Antibody substitutions against an HMA domain

The antibody covers a mixed surface on an HMA domain-containing protein from Actinomycetes: the heavy chain lies over strands bearing charged side chains, and the light chain reaches the neighbouring helices. All structures here are models, and every gain or loss in binding comes from calculation, not experiment.

Target: MSTVTLTTVPLTCPSCIATIERGLARRPGVDAVKVRFASNAVRVEYDPGKVTRDDLVADLDALGYPVRK

Starting antibody Fv: VH: DVQLQESGPGLVKPSQSLSLTCSVTGYFRHKIFDWNWIRQFPGNKLEWMGYIDELGDTYYNPSLKNRVSITRDTSKNQFFLKLNSVTAEDTARYYCTREQLNMFYWGQGTLVTVSA VL: DIVMTQSQKFMSTSVGDRVSITCKASQNIVTYLAWYQQKPGQSPKLLIYSASTRFTGVPDRFTGSGSGTDFTLTINNMKSEDLADYFCQQLVYDPQTFGAGTKLELK

Modelled complex:
């Protein structure tokens, strides 16, 4: 298992947290998701044999919370 | 099972620093977690002091006005609280906790009295 | 800071009763709420997390409900061992905050 922290655009409400955590958790290979609201940080524990960092970035973009460069 | 045990001096003089150790035993399933310090004042009010996470990143309660630092030694499964410039108002029972996916595991707590 | 309000500081109850303890958040916290039980001389013990999920080993007479700002811990068939202080905690906003507690007492 690997971990990554992805910083998104500013999160504006607590329902964003639930949307992100539930949305990313649906992908096979994602074991845990934790959002830090104050820093717009999305921490993901995942199996790199099943899902990539780029997959998670694309998922966040599709949910409406693109990762900032 | 996860167990947490606080240790440190029970008596601290005003203006000095309070230093506590949390020793952790047991198996953790997930790699994403927070180590927290939470204190309970006389009268039972609970105050979250801050955390250190699995990456070593910290976040502190602004009410503590930068008096607090939390550090860790992952090789010993320990994490530490330092609270500077203590006063009698810092007298409390101090708990260490592990938060993992919204589940909190608490130590037994250690009483720290700040008195001349 | 998010204020967690437990409007009843004390509740009188009897063994066998159904007891409901409320907690109100000053802002929407979705379901990021925990309930704790604390007996004298002990650390808080987790009962409910994510508003409604019982922690391992917690009897099914304890149930949590609510979302958004209004939350309830219900004890069905109250037992003498359930006499304790009960606290809620929100986990969405930093700093995390706790309610002031509700103490269950015998009538």
């Amino acid at each position: 298992m690997s971990t990554v922290t992805l910083t998104t655009v500013p999160l504006t409400c607590p329902s964003c947290i639930a949307t992100i955590e539930r949305g990313l958790a649906r992908r096979p290979g994602v074991d845990a998701v934790k959002v830090r609201f104050a820093s717009n940080a999305v921490r993901v524990e995942y199996d790199p044999g099943k899902v990539t960092r780029d997959d998670l970035v694309a998922d966040l973009d599709a949910l409406g919370y693109p990762v900032r460069k | 099972d996860v167990q947490l045990q606080e240790s440190g001096p029970g008596l601290v003089k005003p203006s000095q620093s309070l230093s506590l150790t949390c020793s952790v035993t047991g198996y953790f399933r997930h790699k994403i977690f927070d180590w927290n310090w939470i204190r309970q004042f006389p009268g039972n009010k609970l105050e979250w002091m801050g955390y250190i996470d699995e990456l070593g990143d910290t976040y502190y309660n602004p009410s503590l006005k930068n008096r607090v630092s939390i550090t860790r030694d992952t090789s010993k499964n320990q994490f530490f609280l330092k609270l500077n410039s203590v006063t009698a108002e810092d007298t409390a029972r101090y708990y260490c906790t592990r938060e993992q996916l919204n589940m909190f595991y608490w130590g037994q707590g250690t009483l720290v009295t700040v008195s001349a | 800071d998010i204020v967690m309000t437990q409007s009843q500081k004390f509740m009188s109850t009897s063994v066998g009763d159904r007891v409901s303890i409320t907690c109100k958040a000053s802002q929407n916290i979705v379901t990021y709420l925990a309930w704790y039980q604390q007996k004298p001389g002990q650390s808080p013990k987790l009962l409910i997390y994510s508003a409604s999920t019982r922690f391992t080993g917690v009897p099914d007479r304890f149930t949590g409900s609510g979302s958004g700002t209004d939350f309830t811990l219900t004890i069905n068939n109250m037992k003498s061992e359930d006499l304790a202080d009960y606290f809620c905690q929100q986990l969405v906003y930093d700093p995390q905050t706790f309610g002031a507690g509700t103490k269950l007492e015998l009538k």

Residues are numbered sequentially along each chain. Each variant is built on and compared with the parent, the best design so far.

1. Heavy-chain Glu54 lies against target Arg43 and forms a salt bridge with it. What does E54T do? It is predicted to be harmful, and the model gives no reliable binding pose. Threonine is short and neutral, so the lost charge pairing is a likely cause.

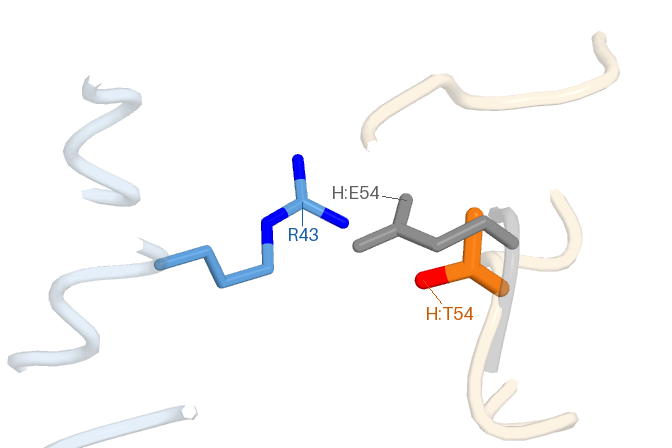
Heavy-chain E54T near target Arg43, with the old side chain gray, the new one orange and target residues blue. Here and below, any dashes link polar atoms that lie close in one sampled model; the discussion ignores those that don't recur across predictions.

2. Heavy-chain Asp34 pairs with target Arg36 and Arg43, while heavy-chain Leu101 rests on target Ala32. How does D34L/L101V fare? Predicted affinity is much lower, with no dependable pose. Leucine cannot balance two arginines, which may explain the loss, though the shorter valine could contribute.

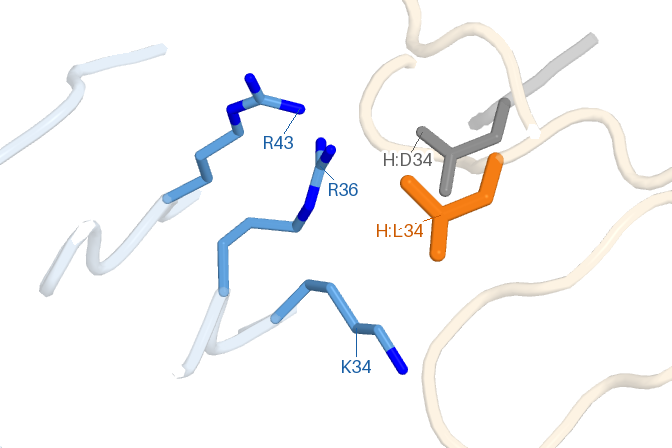
Heavy-chain D34L with target Lys34, Arg36 and Arg43.

3. Heavy-chain Lys31 hydrogen-bonds with target Met1 and Glu45, and heavy-chain Ile32 sits among target Ala32, Lys34, Arg43, Val44 and Glu45. What follows from K31R/I32L? The variant is a far poorer predicted binder, and its placement is uncertain. Both substitutions keep their chemical class, so shape probably matters at one or both positions.

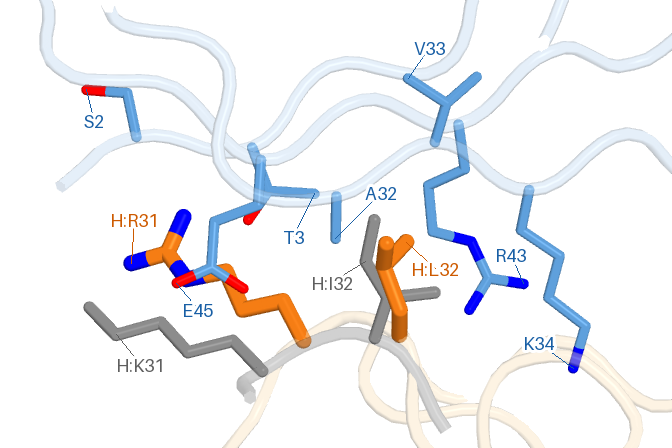
Heavy-chain K31R/I32L with target residues including Thr3, Lys34, Arg43 and Glu45.

4. Light-chain Tyr93 touches target Pro14 and Phe37. What is the effect of Y93R? It is predicted to be harmless. The arginine keeps only the Phe37 contact, and heavy-chain Ile32 leaves target Lys34. Arginine's long side chain can apparently stand in for the ring.

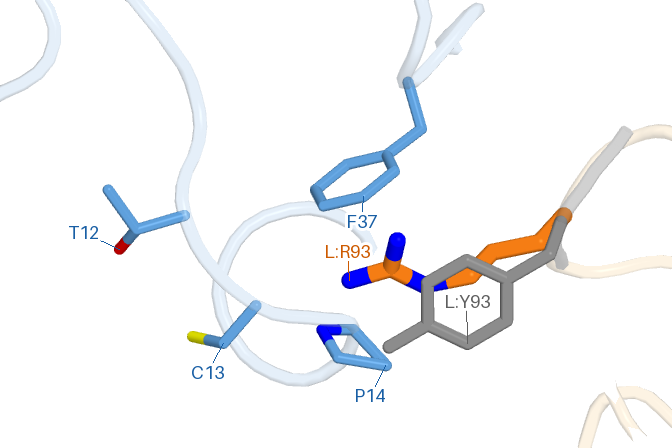
Light-chain Y93R near target Pro14 and Phe37.

5. Heavy-chain Tyr51 lies against target Arg36 and hydrogen-bonds to it. Light-chain Tyr32 covers target Ile17, Ala18 and Glu21, hydrogen-bonding to the last. What happens with heavy-chain Y51W and light-chain Y32L? Predicted affinity is about the same. Tryptophan still meets Arg36 and leucine meets Ile17, but both hydrogen bonds disappear, as does heavy-chain Asp53's salt bridge to target Arg43. Those bonds seem dispensable, perhaps offset by a new contact between light-chain Val92 and target Phe37.

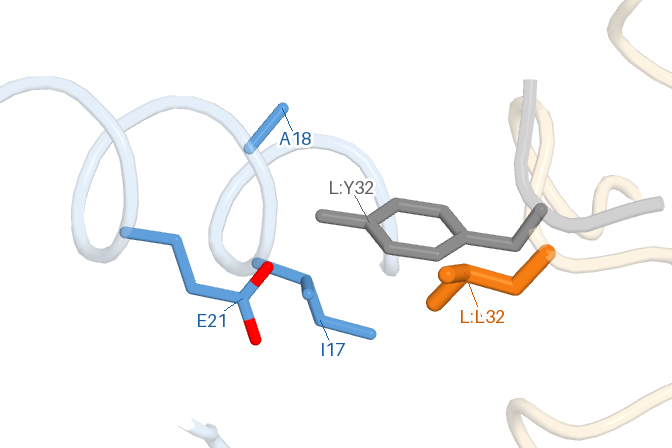
Light-chain Y32L with target Ile17, Ala18 and Glu21.

6. Heavy-chain His30 grazes target Asp31, Ala32 and Glu45, and heavy-chain Phe33 grazes target Arg43. How does H30T/F33L compare? It is a poorer predicted binder. Threonine hydrogen-bonds to Glu45 and leucine's backbone to Arg43, while heavy-chain Asp53 loses its salt bridge to Arg43. Removing two rings may leave the loop less well supported, but neither substitution is tested alone.

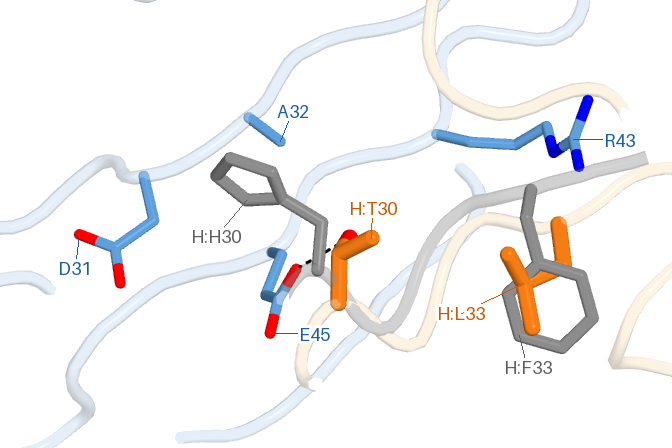
Heavy-chain H30T/F33L with target Asp31, Ala32, Arg43 and Glu45.

7. Heavy-chain Asp34 pairs with target Arg36 and Arg43, and heavy-chain Glu54 with Arg43. What does D34E/E54P bring? Predicted affinity falls sharply, and no trustworthy pose emerges. Proline removes an acid and constrains the backbone, while glutamate keeps its charge but may reach too far. Either could be responsible.

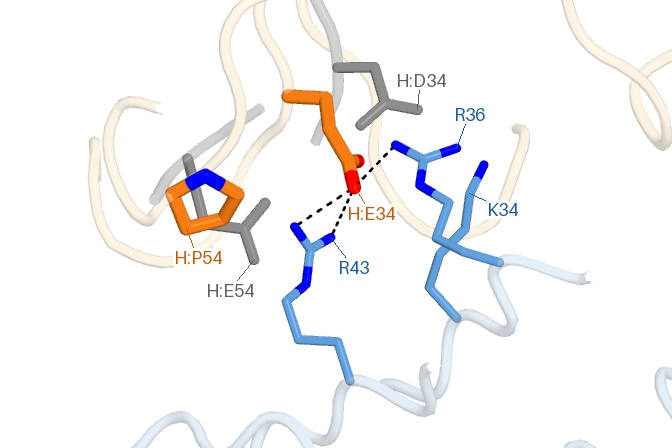
Heavy-chain D34E/E54P with target Lys34, Arg36 and Arg43.

8. Heavy-chain Ile32 nestles against the target strands, between Lys34, Arg43 and Glu45. How does I32R fare on its own? It is predicted to be very harmful, leaving the pose unresolved. A long, positive side chain probably fits badly in a confined spot beside two basic residues.

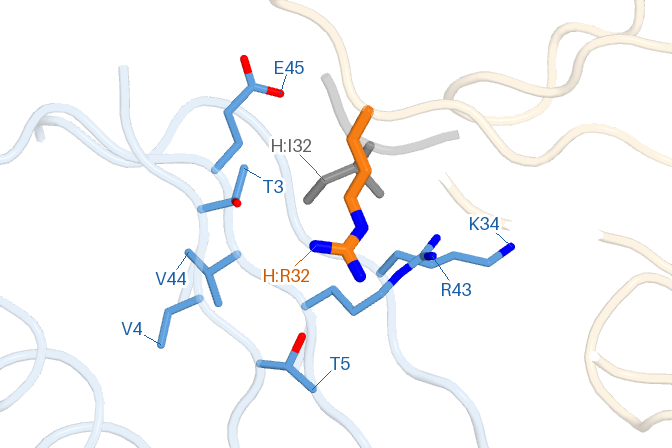
Heavy-chain I32R laid onto the parent's pose, near target Lys34, Arg43, Val44 and Glu45.

9. What about I32T, at the same heavy-chain position on the target strands? Predicted affinity is far lower, again without a reliable pose. Threonine branches like isoleucine but is smaller and polar, suggesting that the site needs enough nonpolar surface against the hydrocarbon stems of the target's side chains.

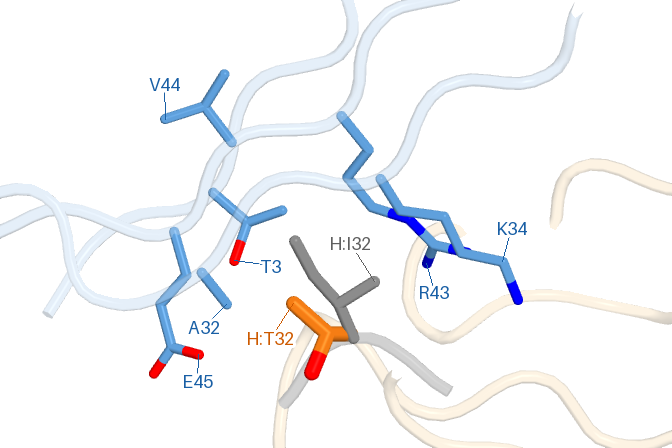
Heavy-chain I32T among target Ala32, Lys34, Arg43, Val44 and Glu45.

10. Heavy-chain His30 only brushes target Asp31, Ala32 and Glu45, and light-chain Asp94 has no consistent target contact. What comes of heavy-chain H30Y with light-chain D94E? The variant is a better predicted binder and becomes the parent. Tyrosine settles on Ala32, glutamate just reaches target Arg36 and Ala38, and light-chain Thr31 gains a hydrogen bond to target Arg22. A larger ring and a longer acid may each close a gap, but their contributions cannot be separated.

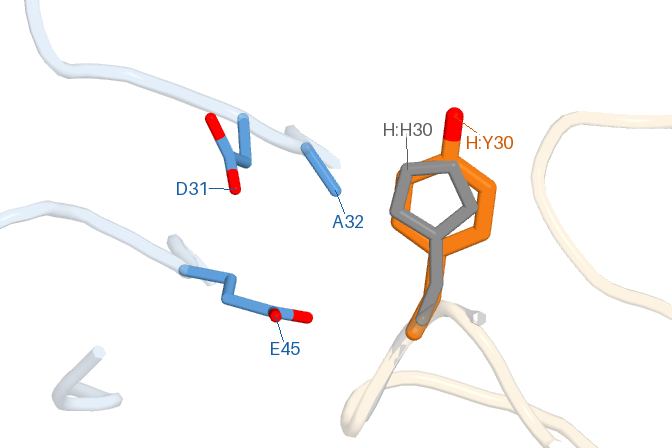
Heavy-chain H30Y with target Asp31, Ala32 and Glu45.

11. Heavy-chain Gln100 makes no lasting contact with the target. What does Q100E do? It is predicted to be helpful and is carried forward. Glutamate makes no lasting contact either, while light-chain Thr31 loses target Arg22 and light-chain Tyr93 loses target Pro14. These contacts do not explain the gain, though extra negative charge may suit the target's basic patch from a distance. In this new parent, light-chain Glu94 forms a salt bridge with target Arg36.

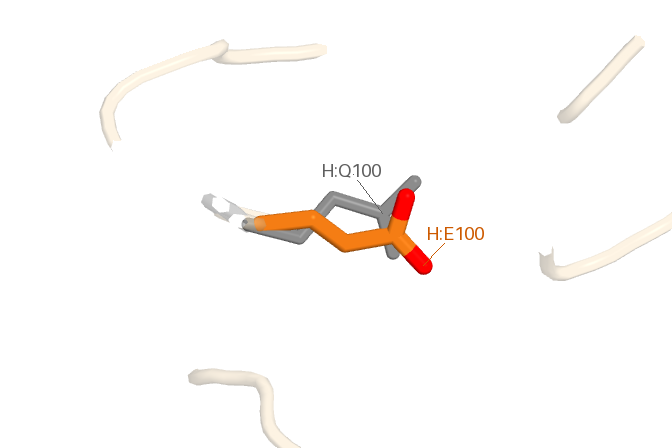
Heavy-chain Q100E, with no target residue close enough to draw.

12. Heavy-chain Ile32 now contacts target Lys34, Arg43, Val44 and Glu45, and light-chain Tyr93 contacts target Phe37. How does heavy-chain I32V fare with light-chain Y93F? Predicted affinity is much lower. Valine retains only Arg43 and Glu45, phenylalanine adds target Pro14, and light-chain Glu94 loses its salt bridge. Valine may underfill the site, although it is not the only change.

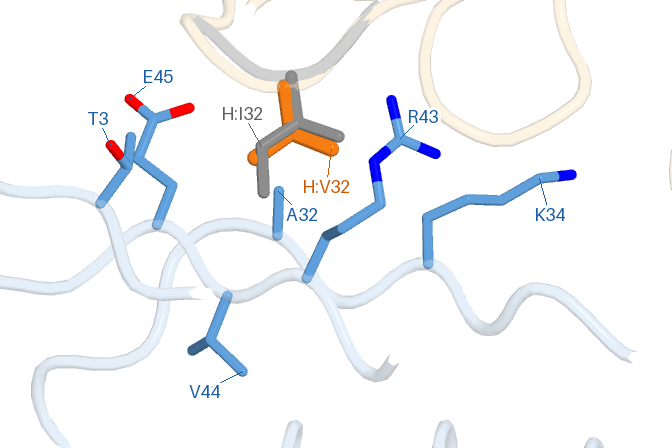
Heavy-chain I32V near target Lys34, Arg43, Val44 and Glu45.

13. Heavy-chain Arg29 skims target Glu45, while heavy-chain Ile32 sits on the strands. What is the result of R29N/I32E? The pair is predicted to be very harmful, and no convincing pose is found. Despite the basic neighbours, an acid at position 32 probably replaces needed nonpolar packing and may repel Glu45. Losing the arginine could also matter.

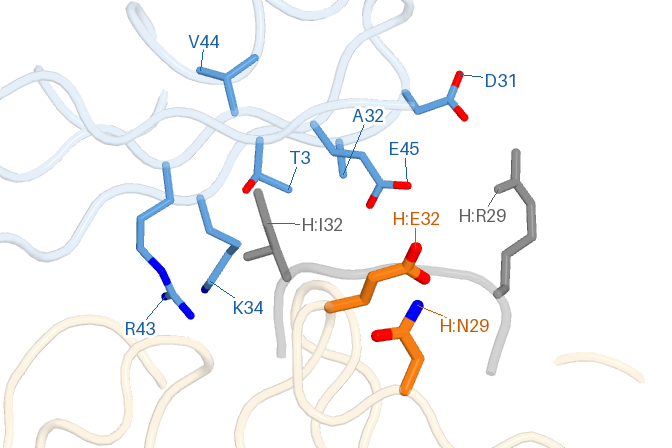
Heavy-chain R29N/I32E laid onto the parent's pose, near target Lys34, Arg43 and Glu45.

14. Light-chain Val92 lightly touches target Pro14, Ile17 and Phe37, and light-chain Tyr93 rests on Phe37. How does V92I/Y93F compare? This is a poorer predicted binder. Isoleucine presses on Pro14 and Ile17, and phenylalanine on Pro14 and Phe37, but light-chain Glu94 parts from target Arg36. The added packing may shift the loop at the expense of that salt bridge.

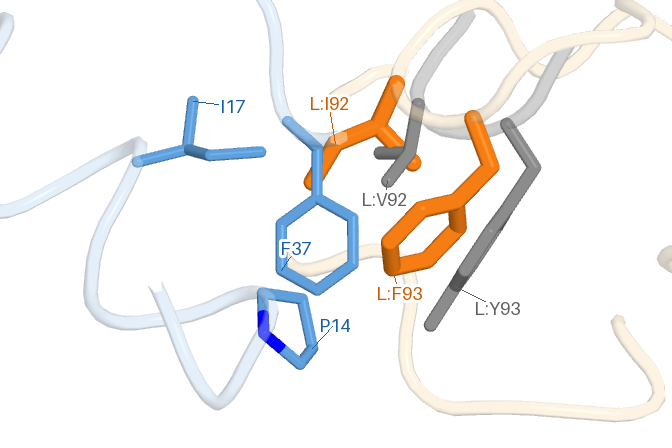
Light-chain V92I/Y93F with target Pro14, Ile17 and Phe37.

15. Heavy-chain Ile32 sits on the target strands, and light-chain Val92 skirts target Pro14, Ile17 and Phe37. What happens when heavy-chain I32V joins light-chain V92I? Predicted affinity drops steeply. The new isoleucine meets Pro14 and Ile17, but the valine misses target Lys34 and Val44. Heavy-chain Asn102 loses its hydrogen bond to Lys34, and light-chain Glu94 its salt bridge. Gains on the helix apparently cannot offset a looser fit on the strands.

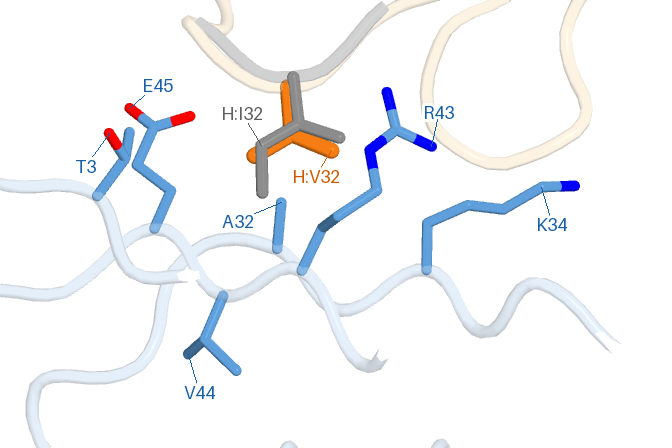
Heavy-chain I32V with target Ala32, Lys34, Arg43, Val44 and Glu45.

16. Heavy-chain Met103 has no regular target contact, whereas heavy-chain Ile32 touches target Lys34, Arg43, Val44 and Glu45. What does I32V/M103K do? It gives a far poorer predicted binder. Lysine finds no steady partner, valine keeps only Arg43 and Glu45, and the same heavy-chain Asn102 and light-chain Glu94 bonds vanish. A large loss with each different companion implicates I32V, though it is never tested alone.

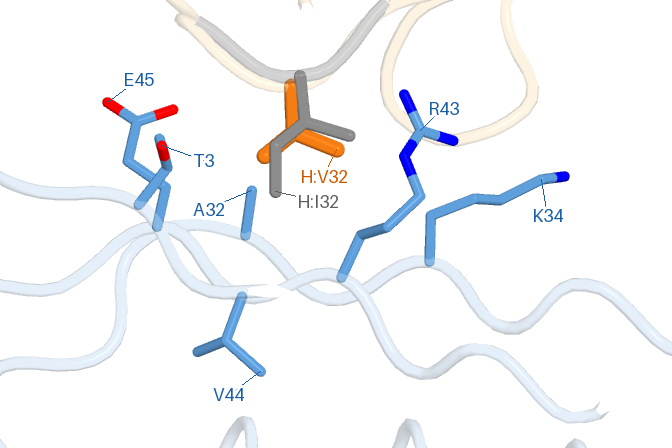
Heavy-chain I32V beside target Thr3, Lys34, Arg43 and Glu45.

17. Heavy-chain Asp53 forms a salt bridge with target Arg36. What is the effect of D53W? Predicted affinity is essentially unchanged, so the parent stays. Tryptophan lies against target Arg36, Ala41 and Arg43. Arg36 loses its bonds to heavy-chain Tyr51 and light-chain Glu94, but gains heavy-chain Glu99 and the backbone of light-chain Leu91. Packing and new partners seem to compensate for the missing acid.

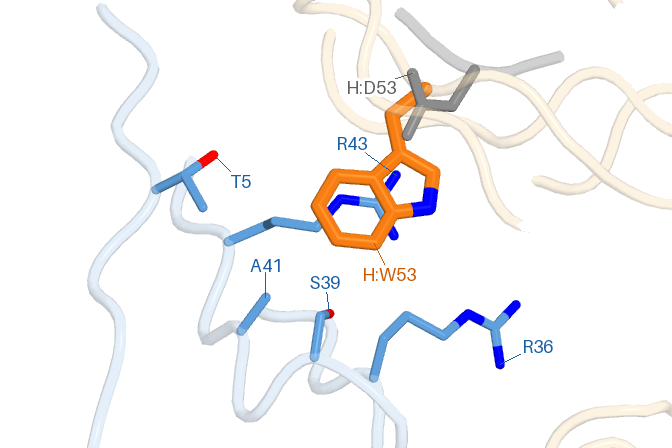
Heavy-chain D53W with target Arg36, Ala41 and Arg43.

18. The backbone of heavy-chain Phe33 hydrogen-bonds to target Arg43, and light-chain Val92 brushes target Pro14, Ile17 and Phe37. How does heavy-chain F33Y fare with light-chain V92I? The combination is predicted to be very harmful. The backbone bond survives and isoleucine meets Pro14 and Ile17, but heavy-chain Tyr30 leaves target Ala32 and heavy-chain Lys31 leaves target Thr3. The added hydroxyl may displace this loop, although V92I could share responsibility.

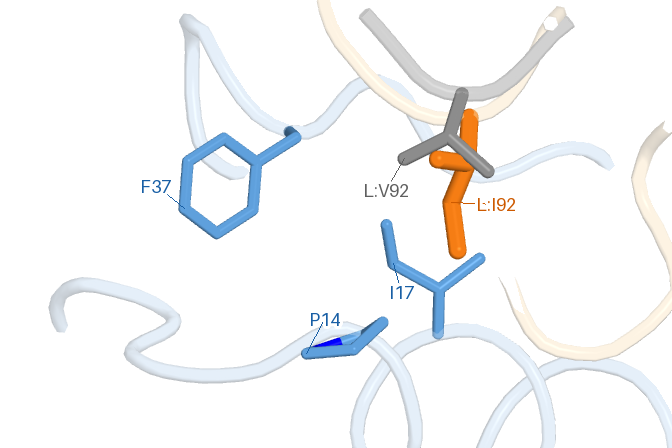
Light-chain V92I with target Pro14, Ile17 and Phe37.

The best design overall is variant 11, carrying heavy-chain H30Y/Q100E and light-chain D94E. It is a far better predicted binder than the starting antibody, with a confidently modelled interface.

Final antibody Fv: VH: DVQLQESGPGLVKPSQSLSLTCSVTGYFRYKIFDWNWIRQFPGNKLEWMGYIDELGDTYYNPSLKNRVSITRDTSKNQFFLKLNSVTAEDTARYYCTREELNMFYWGQGTLVTVSA VL: DIVMTQSQKFMSTSVGDRVSITCKASQNIVTYLAWYQQKPGQSPKLLIYSASTRFTGVPDRFTGSGSGTDFTLTINNMKSEDLADYFCQQLVYEPQTFGAGTKLELK

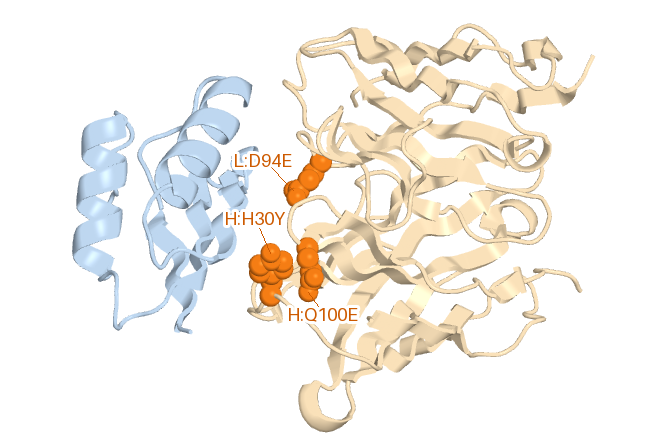
The final complex, with the target pale blue, the antibody pale orange and the substituted side chains as orange spheres.

For this target, the predictions favor a closely fitted nonpolar side chain surrounded by acids. Heavy-chain Ile32 fills the spot among target Lys34, Arg43, Val44 and Glu45; every variant replacing it, even with leucine or valine, has much lower predicted affinity. Heavy-chain Asp34, Glu54 and Glu99 and light-chain Glu94 pair with target Lys34, Arg36 and Arg43, with heavy-chain Glu100 perhaps helping indirectly. Heavy-chain Tyr30, Lys31 and Phe33 complete the fit along the strands.

There appears to be more freedom at heavy-chain positions 51 and 53, which accept tryptophan, and at light-chain positions 32 and 93, which accept other sizeable side chains that keep touching target Ile17 and Phe37. The predictions argue against altering heavy-chain Ile32, giving up heavy-chain Asp34 or Glu54, or enlarging light-chain Val92, although Asp34 and Val92 change only alongside other residues.